# Editing an antibody Fv against a RelE family toxin

The target was a RelE family toxin from a type II toxin-antitoxin system of Abiotrophia, possibly one domain of the full protein. The site spanned its N-terminus (Met1 to Gln3), the following strand (Ile4 to Ser7), a helical surface from Lys8 to Glu30, and a loop and strand from Asp63 to Val68.

Target: MRQIQYSKDAFKFLKKQSKQDSARIISAIERKLPDEDDGPLIGHPPFRKLRVGNFRVIYVNNDVIEIVNIGNRGEIYRRIP

Starting Fv: VH: QVQLVQSGAEVKKPGSSVKVSCKASGGTFDISAASWVRQAPGQGLEWMGWILFFIDKINYAQKFQGRVIITADESSNTAYMELNSLKSEDTAVYYCAKSDDNGEWWDIRELASELEIWGQGTMVTVSS VL: DIVLTQTPLSLPVSLGDQASISCRSSQSVVFSNGNQFLHWYLQKPGQSPKLLIYKVSNRFSGVPDRFSGSGSGTDFTLKISRVEAEDLGVYFCSQLDYSGTVTFGAGTKLELK

Here is the predicted structure of the unmutated complex.
Amino acid sequence: MRQIQYSKDAFKFLKKQSKQDSARIISAIERKLPDEDDGPLIGHPPFRKLRVGNFRVIYVNNDVIEIVNIGNRGEIYRRIP
Amino acid sequence: QVQLVQSGAEVKKPGSSVKVSCKASGGTFDISAASWVRQAPGQGLEWMGWILFFIDKINYAQKFQGRVIITADESSNTAYMELNSLKSEDTAVYYCAKSDDNGEWWDIRELASELEIWGQGTMVTVSS
Amino acid sequence: DIVLTQTPLSLPVSLGDQASISCRSSQSVVFSNGNQFLHWYLQKPGQSPKLLIYKVSNRFSGVPDRFSGSGSGTDFTLKISRVEAEDLGVYFCSQLDYSGTVTFGAGTKLELK
């Protein structure tokens, strides 16, 4: 099992969601990453994405799985560097 | 600066239940876990479980699975541990503990295992 | 569950001695990124445990530099370069595994001869 680290922004987003939604997002991250992701974030290497219902997870697959940002579908793409 | 203050000592009969509270003051549990560890008289430390506060994600020690219920009340900033079907072997000091959440990156395993802040302990005595 | 075996269970010392405490795990505690969630605690009589060393070798805030941790995989050591009276008590190692299960060693009592 890979070690997973969350950015401060990712945790802030999770805290704003219902407990059920946050638990579902975290469970999906732990179970699926990195093997069952939704591919690269086009135009933004090295970022990759995972979909969880209406949520999007942006991460980097390094020596650890780095959860860079989590957001709603449309919003998340405005904040990619 | 964060302190964990636990409920007072309890004397219980076999077969009953106990619920111990752990309140954070001078700070919050926030993104950290509340961990429960017990110590029987003259014995070592025994982990019971942890709860990740903001999502109620729980992990129980297998020994206590089915007898322990760990909960969190975010509004009162309090964790609870309830142990059911008490036996004399459950006589112990019960501690809550947490990590300090000052990092820029968080790892749930660090939050659950690096027990930096401990409550004062709650003595639970189970006798007939 | 990972079993942590501490040796010795009792360590009599004189003040000023060097002390060395072993913690051996039944399985490797190494994660894929090299992290090891192996920690050391001191419990003084009548007190709650206190964190000394986290992740094998990192001293917690306020812990004197006479304490050092080392090891990898299954074999871990806590050393105290010069034992002081305030160092007396019971030392516990702990680990968290990949499933999120925490276990403790049985403890090592550091006591005066």
């Amino acid at each position: 099992m890979r070690q997973i680290q969350y950015s401060k922004d990712a945790f802030k987003f999770l805290k704003k969601q219902s407990k059920q939604d946050s638990a579902r997002i975290i469970s999906a991250i732990e179970r699926k990453l990195p093997d069952e992701d939704d591919g690269p974030l086009i135009g933004h290497p090295p970022f990759r994405k995972l979909r969880v219902g209406n949520f999007r997870v942006i991460y980097v697959n390094n020596d650890v799985i780095e959860i860079v940002n989590i957001g709603n579908r449309g919003e998340i793409y405005r904040r990619i560097p | 600066q964060v302190q964990l203050v636990q409920s007072g000592a309890e004397v219980k009969k076999p077969g009953s239940s106990v619920k111990v509270s752990c309140k954070a003051s001078g700070g919050t549990f926030d993104i950290s876990a509340a961990s429960w560890v017990r110590q029987a008289p003259g014995q070592g430390l025994e982990w019971m479980g942890w709860i990740l506060f903001f999502i109620d994600k729980i992990n129980y020690a297998q020994k206590f699975q089915g007898r322990v219920i760990i909960t969190a009340d975010e509004s009162s900033n309090t964790a609870y541990m309830e142990l059911n079907s008490l036996k004399s072997e459950d006589t112990a000091v019960y501690y809550c503990a947490k990590s300090d959440d000052n990092g820029e990156w968080w790892d749930i395993r660090e939050l659950a295992s690096e027990l930096e802040i401990w409550g004062q302990g709650t003595m639970v005595t189970v006798s007939s | 569950d990972i079993v942590l075996t501490q040796t010795p269970l009792s360590l009599p010392v004189s003040l000023g001695d060097q002390a060395s405490i072993s913690c051996r795990s039944s399985q490797s505690v190494v994660f894929s990124n090299g992290n090891q969630f192996l920690h050391w605690y001191l419990q003084k009589p009548g007190q709650s445990p206190k964190l000394l060393i986290y992740k094998v070798s990192n001293r917690f805030s306020g812990v004197p530099d006479r304490f050092s941790g080392s090891g990898s995989g299954t074999d871990f050591t806590l050393k105290i370069s010069r034992v002081e009276a305030e160092d007396l008590g019971v030392y516990f190692c702990s680990q968290l595994d990949y499933s999120g299960t925490v276990t403790f060693g049985a403890g090592t009592k550091l006591e005066l001869k």

Heavy- and light-chain residues carry H: and L:, numbered sequentially along each chain; target residues have no prefix. All structures and binding effects here were computed, and none was measured.

## Candidate 1

H:I55H put histidine in CDR-H2 of the starting design, which had no reliable placement on the toxin. Predicted affinity was lower. The placement stayed uncertain, so contacts offered no explanation.

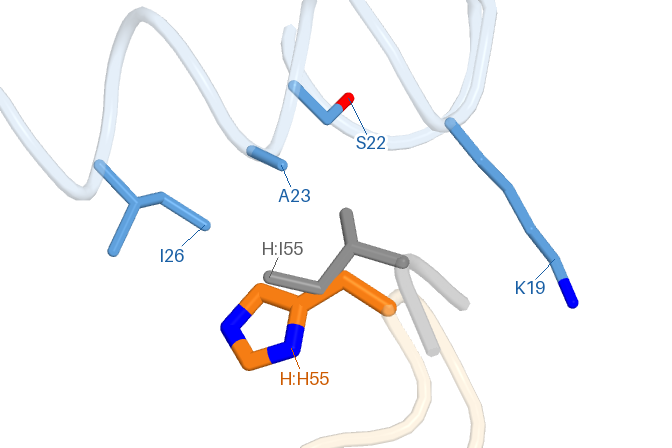
H:I55H near target Lys19, Ser22, Ala23 and Ile26, with the old side chain gray, the new one orange and the target's residues blue. Throughout, dashed lines are the polar contacts of just the one model drawn; only those that persist from model to model count as bonds in the text.

## Candidate 2

L:F37L in CDR-L1 and L:S99D in CDR-L3 were also made on the start, where neither residue had assignable partners. The pair gave a predicted loss. Again no dependable binding mode emerged, and the edits could not be separated.

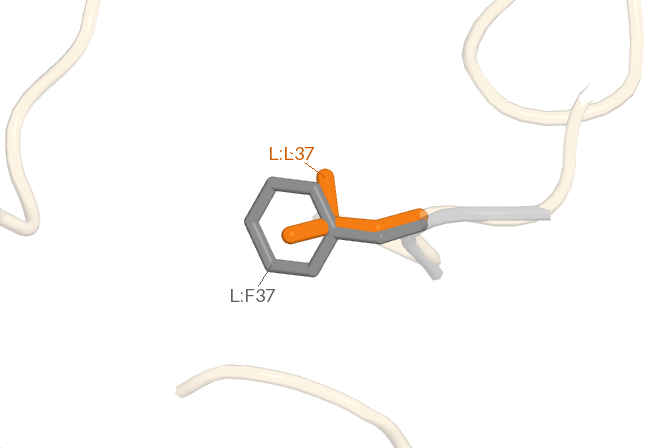
L:F37L, with the old binder laid onto the new pose and no target residue close enough to draw.

## Candidate 3

L:F31Y added a hydroxyl to a CDR-L1 ring with no established contacts. Predicted binding improved greatly, making this the best design so far. The Fv now docked convincingly, with L:Tyr31 against Met1, Arg2 and Gln3. A ring with a polar tip plausibly suited this exposed terminus, although no hydrogen bond from it was evident.

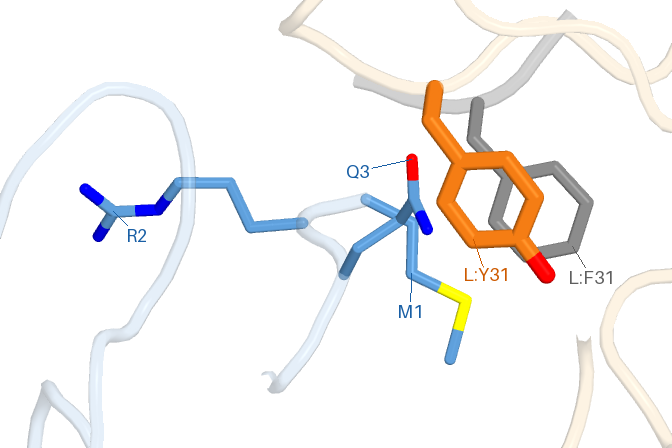
L:F31Y beside target Met1, Arg2 and Gln3.

## Candidate 4

H:I55F replaced an isoleucine resting on Ser22, Ala23 and Ile26, while L:Y31R replaced the tyrosine covering Met1 to Gln3. Predicted affinity was far lower, and the docking became unreliable. Phenylalanine may have crowded the helix, or arginine may have been repelled near Arg2.

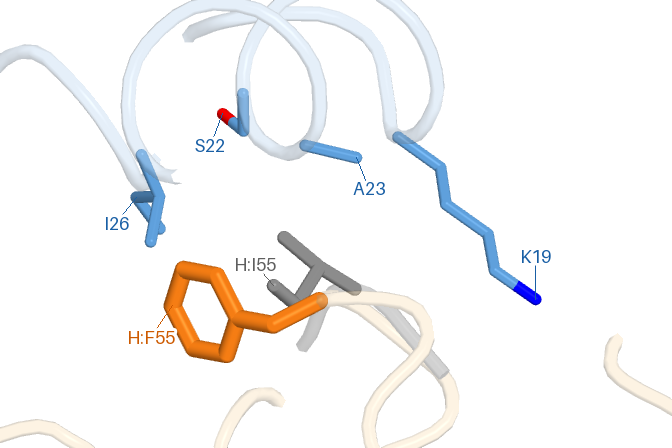
H:I55F with target Lys19, Ser22, Ala23 and Ile26.

## Candidate 5

H:R109G removed a CDR-H3 side chain that had no persistent target contact. The edit was expected to reduce affinity. Glycine made no contact either, and nearby interactions with Arg2 and Gln3 were reshuffled. The contacts did not explain the loss, though glycine may have loosened the loop.

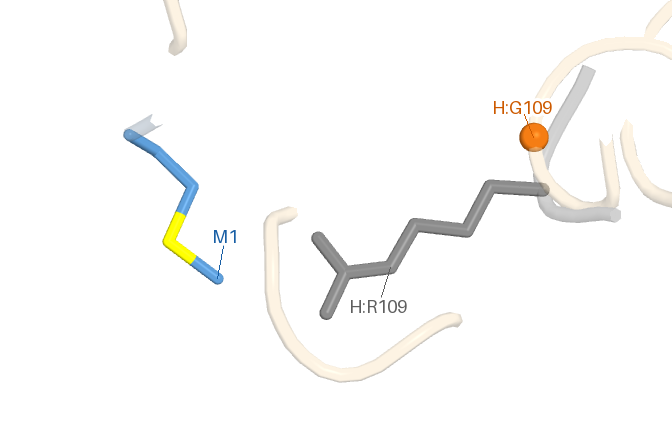
H:R109G, shown with target Met1.

## Candidate 6

L:Y98R exchanged the CDR-L3 ring lying against Met1 for a positive charge. Predicted binding was reduced. Arginine still reached Met1, but the salt bridge from H:Lys57 to Glu30 disappeared. Methionine's hydrophobic side chain probably preferred an aromatic neighbor.

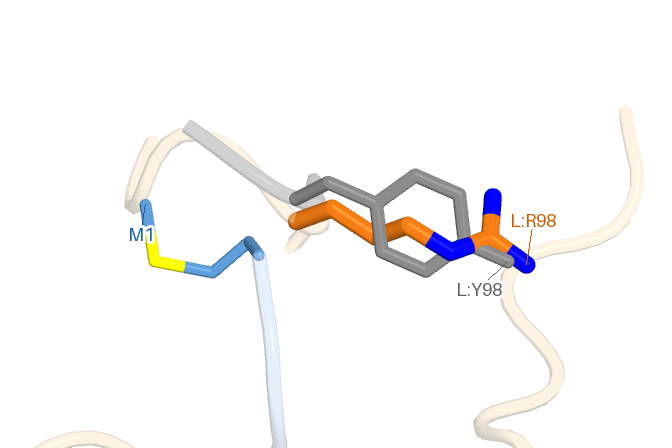
L:Y98R next to target Met1.

## Candidate 7

L:Y31W enlarged the ring over Met1 to Gln3, and L:N33S shortened a residue that hydrogen-bonded to Gln3 and touched Asp63 and Val64. The result was a predicted loss. Tryptophan contacted only Gln3; serine kept the Gln3 bond but lost Asp63 and Val64. L:Ser32 also gave up its bonds to Met1 and Asp63, suggesting that CDR-L1 sat less snugly.

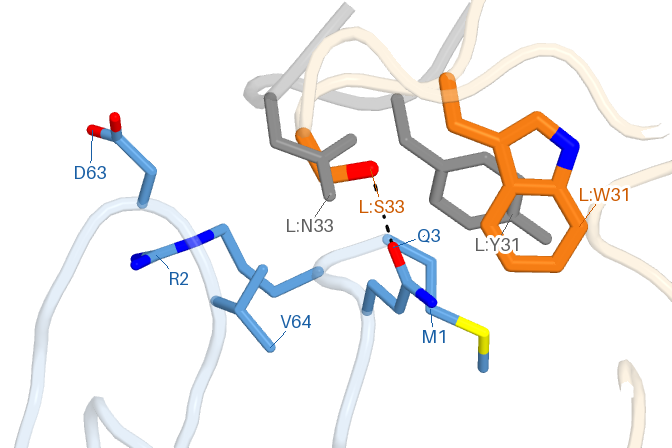
L:N33S and L:Y31W among target Met1, Arg2, Gln3, Asp63 and Val64.

## Candidate 8

H:I31W changed a CDR-H1 residue touching Phe11, and H:E104Y a CDR-H3 residue bonded to Lys8 backbone to backbone. Predicted binding was essentially unchanged, and neither edit was kept. Tryptophan extended to Lys12 and Lys15, while tyrosine retained the backbone bond and leaned on Ser7 and Lys8. Losses elsewhere, including H:Phe54 against Leu14, may have offset the added surface.

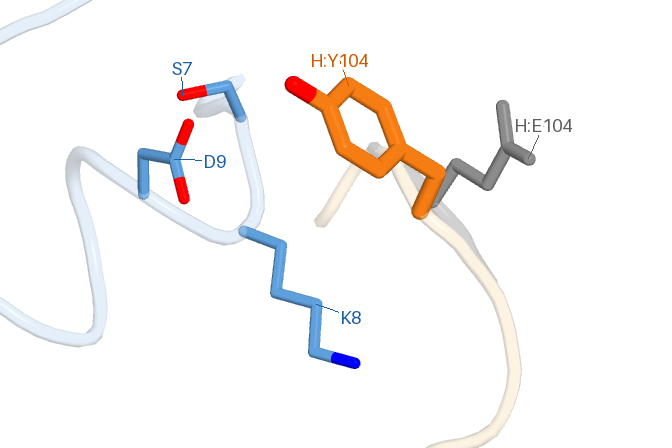
H:E104Y with target Ser7, Lys8 and Asp9.

## Candidate 9

H:W106T shrank a CDR-H3 residue that paired its backbone with Tyr6 and lay against Lys8 and Phe11. A large predicted loss followed, and the complex no longer had a trustworthy geometry. Threonine could in principle make the same backbone bond, so the missing indole was the likely cause.

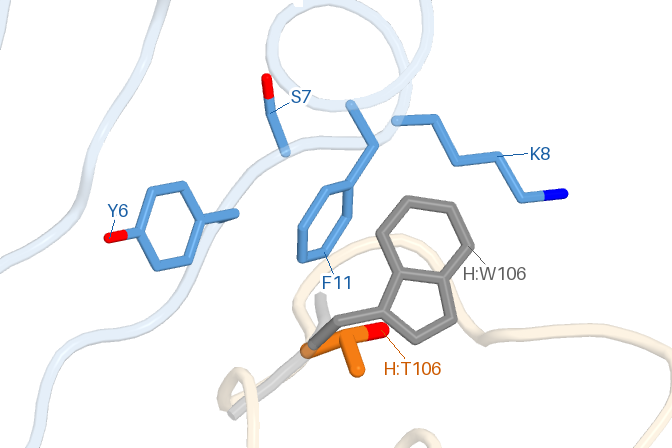
H:W106T beside target Tyr6, Ser7, Lys8 and Phe11.

## Candidate 10

L:S32Y replaced a serine bonded to the backbones of Met1 and Asp63, and L:Y98K replaced the ring against Met1. Predicted affinity was lower. The new tyrosine rested on Arg2 without either bond, lysine only grazed Met1, and L:Tyr31 lost Met1 and Arg2. Either added bulk or added charge could have disturbed the fit around the terminus.

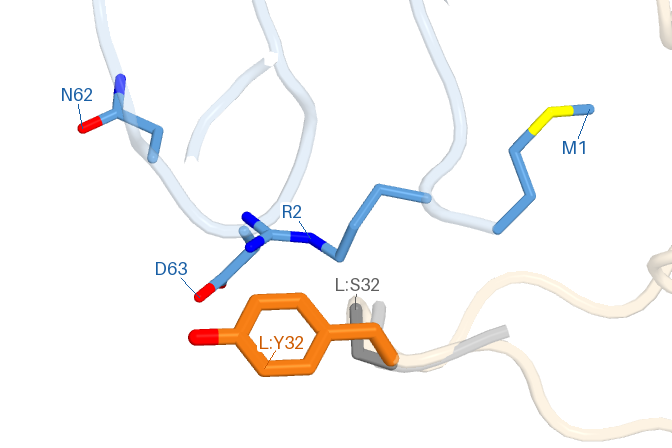
L:S32Y near target Met1, Arg2, Asn62 and Asp63.

## Candidate 11

H:D107S removed a CDR-H3 carboxylate that hydrogen-bonded to Gln3. This was expected to enhance affinity greatly, and it became the best design so far. Serine merely brushed Gln3 and Ile4, but neighboring H:Trp106 gained a bond to the Ser7 backbone and L:Ser32 one to Arg2. Some contacts went, including the H:Lys57 salt bridge to Glu30. A small neutral residue, cheaper to bury than aspartate, perhaps let the loop settle against the strand.

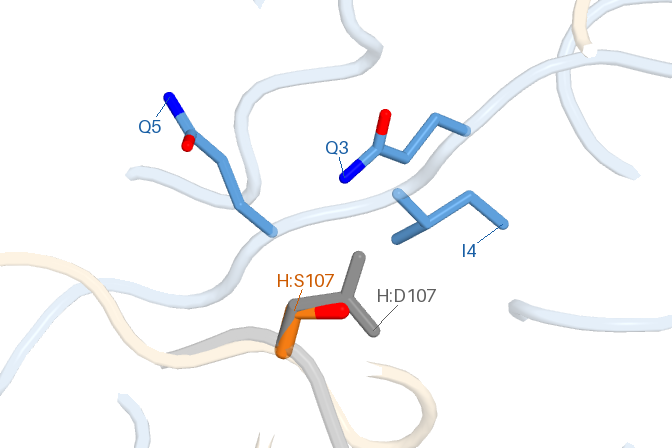
H:D107S alongside target Gln3, Ile4 and Gln5.

## Candidate 12

H:W106Y substituted a smaller aromatic for the tryptophan, which now touched Tyr6, Phe11 and Leu14 and bonded to the Tyr6 and Ser7 backbones. Predicted binding was reduced. Tyrosine kept the backbone pairing with Tyr6 and contacted Lys8 and Phe11, but lost Leu14 and the other hydrogen bonds. As with threonine, the spot seemed to need the whole indole.

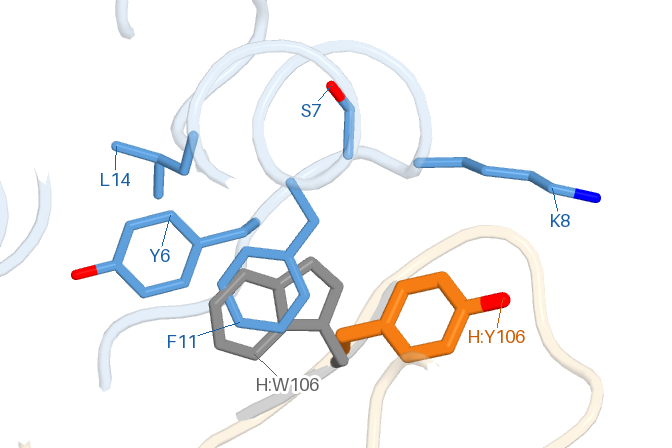
H:W106Y with target Tyr6, Ser7, Lys8, Phe11 and Leu14.

## Candidate 13

H:D30W replaced a CDR-H1 aspartate that touched Phe11 and formed a salt bridge with Lys15; L:S32A altered the serine bonded to Met1 and Arg2. Predicted affinity fell sharply. Tryptophan lay against Phe11 and Lys15 with no charge to pair, alanine scarcely met Met1 and Arg2, and the H:Trp106 bond to Ser7 vanished. Both edits removed polar interactions, so either could have been responsible.

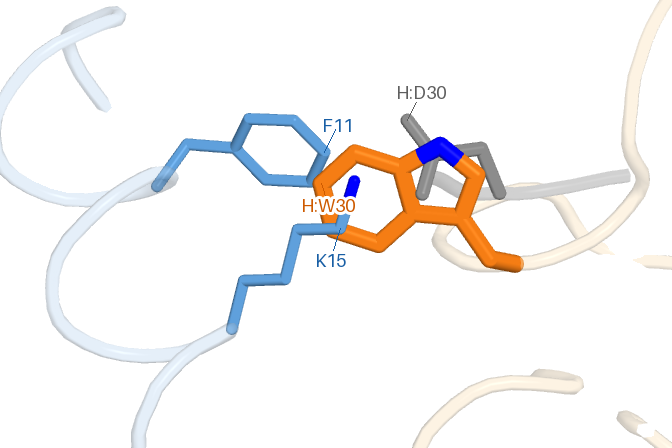
H:D30W near target Phe11 and Lys15, with the old binder laid onto the new pose.

## Candidate 14

H:W105Q removed a CDR-H3 indole spanning Gln5, Tyr6, Ser7, Glu66 and Val68, while L:F37W enlarged a ring touching Gln3. The predicted loss was large, and the Fv could no longer be placed reliably. Losing that broad cover over the strands was a plausible cause, but crowding at L:37 could have contributed.

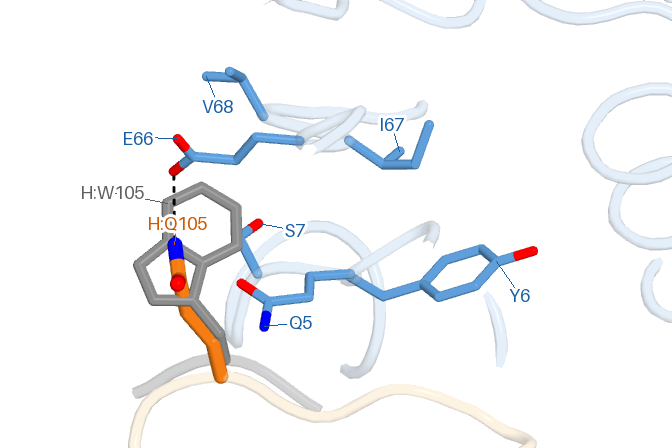
H:W105Q with target Gln5, Tyr6, Ser7, Glu66, Ile67 and Val68.

## Candidate 15

L:N35T changed a CDR-L1 asparagine hydrogen-bonded to Gln3, and L:Y98F took the hydroxyl off the ring against Met1. Predicted binding improved, and both edits entered the best design so far. Phenylalanine stayed on Met1, threonine made only glancing contact with Gln3, and L:Asn33 traded its Gln3 bond for packing. A more hydrophobic partner may have suited methionine, but the contacts did not clearly explain the gain or single out either edit.

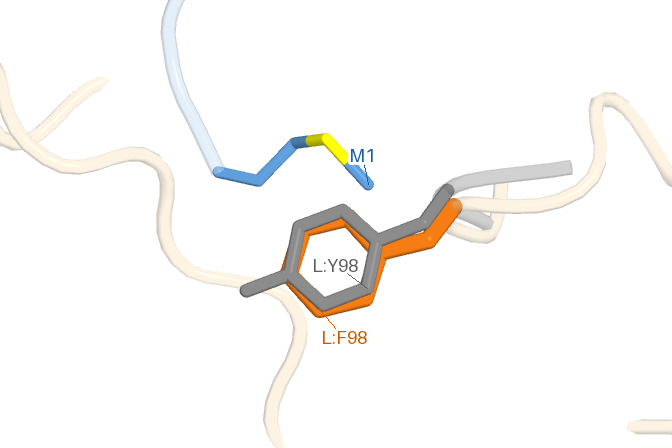
L:Y98F against target Met1.

## Candidate 16

H:A34V enlarged a CDR-H1 residue with no lasting target contact, and H:W105S removed the indole lying across the strands. Together they were expected to reduce affinity. Valine remained off the target, serine only skimmed Gln5 and Tyr6, and H:Phe54 lost Leu14. As with glutamine, lost coverage at H:105 was the likelier reason, though it was not isolated.

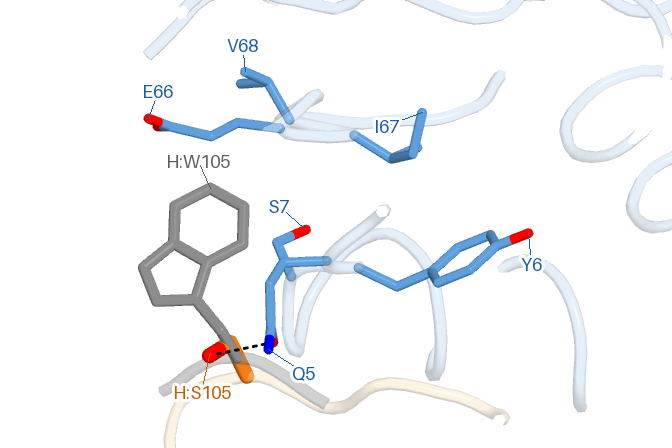
H:W105S with target Gln5, Tyr6, Ser7, Glu66, Ile67 and Val68.

## Candidate 17

L:T35E lengthened the residue grazing Gln3, and L:F98Y restored the hydroxyl on the ring at Met1. Predicted affinity stayed about level, so the pair was not adopted. Tyrosine kept Met1, while L:Glu35, H:Ser107 and H:Arg109 all gained hydrogen bonds to Gln3 and L:Phe37 lost contact with it. Bonds to this glutamine perhaps did little more than replace bonds to water.

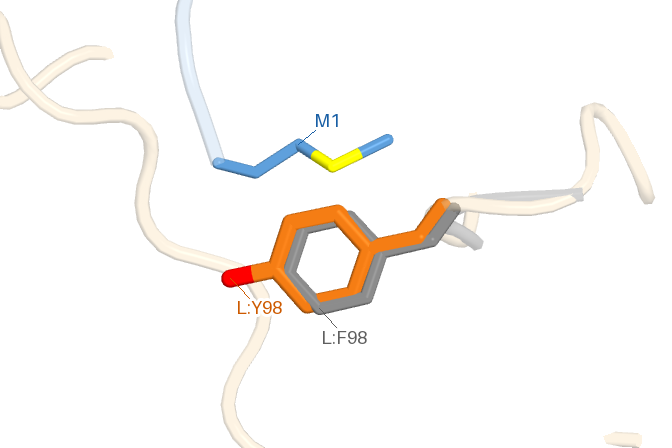
L:F98Y beside target Met1.

## What this target wants

Candidate 15 was the best overall, carrying L:F31Y, H:D107S, L:N35T and L:Y98F. Its predicted affinity was far higher than the start's, and its modelled interface was well defined.

Final Fv: VH: QVQLVQSGAEVKKPGSSVKVSCKASGGTFDISAASWVRQAPGQGLEWMGWILFFIDKINYAQKFQGRVIITADESSNTAYMELNSLKSEDTAVYYCAKSDDNGEWWSIRELASELEIWGQGTMVTVSS VL: DIVLTQTPLSLPVSLGDQASISCRSSQSVVYSNGTQFLHWYLQKPGQSPKLLIYKVSNRFSGVPDRFSGSGSGTDFTLKISRVEAEDLGVYFCSQLDFSGTVTFGAGTKLELK

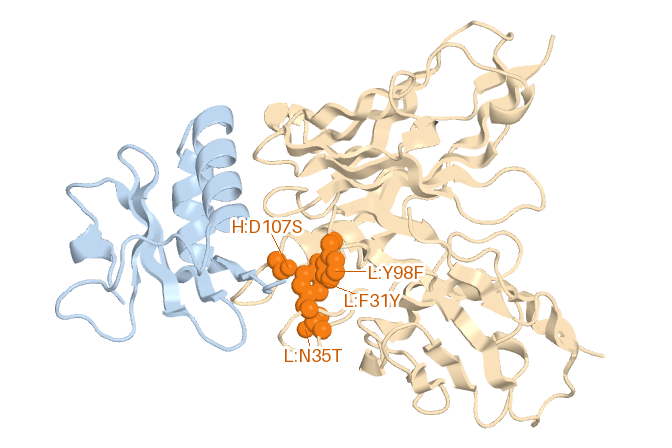
The final complex, with the target pale blue, the binder pale orange and side chains that differ from the start as orange spheres.

The predictions favored a CDR-H3 running along the target's first strand, with backbone bonds from H:Glu104 to Lys8 and from H:Trp106 to Tyr6. They favored tryptophan at H:106, reaching Phe11 and Leu14, and probably at H:105, covering the strands, followed by a small neutral serine at H:107.

On the helical surface, the model placed hydrophobic H:Ile31, H:Phe54 and H:Ile55 over Phe11, Leu14 and Ile26. Complementary charges lined the rim: H:Asp30 with Lys15, H:Asp56 and H:Glu74 with Lys19, and H:Arg109 with Glu30. Few of these were tested singly. At the N-terminus, the predictions favored tyrosine at L:31, serine at L:32 and an aromatic ring at L:98.

They argued against shrinking either tryptophan, putting positive charge beside Met1, or placing glycine at H:109. Extra bulk in CDR-L1 appeared only in candidates with predicted losses, and extra hydrogen bonds to Gln3 brought no predicted gain.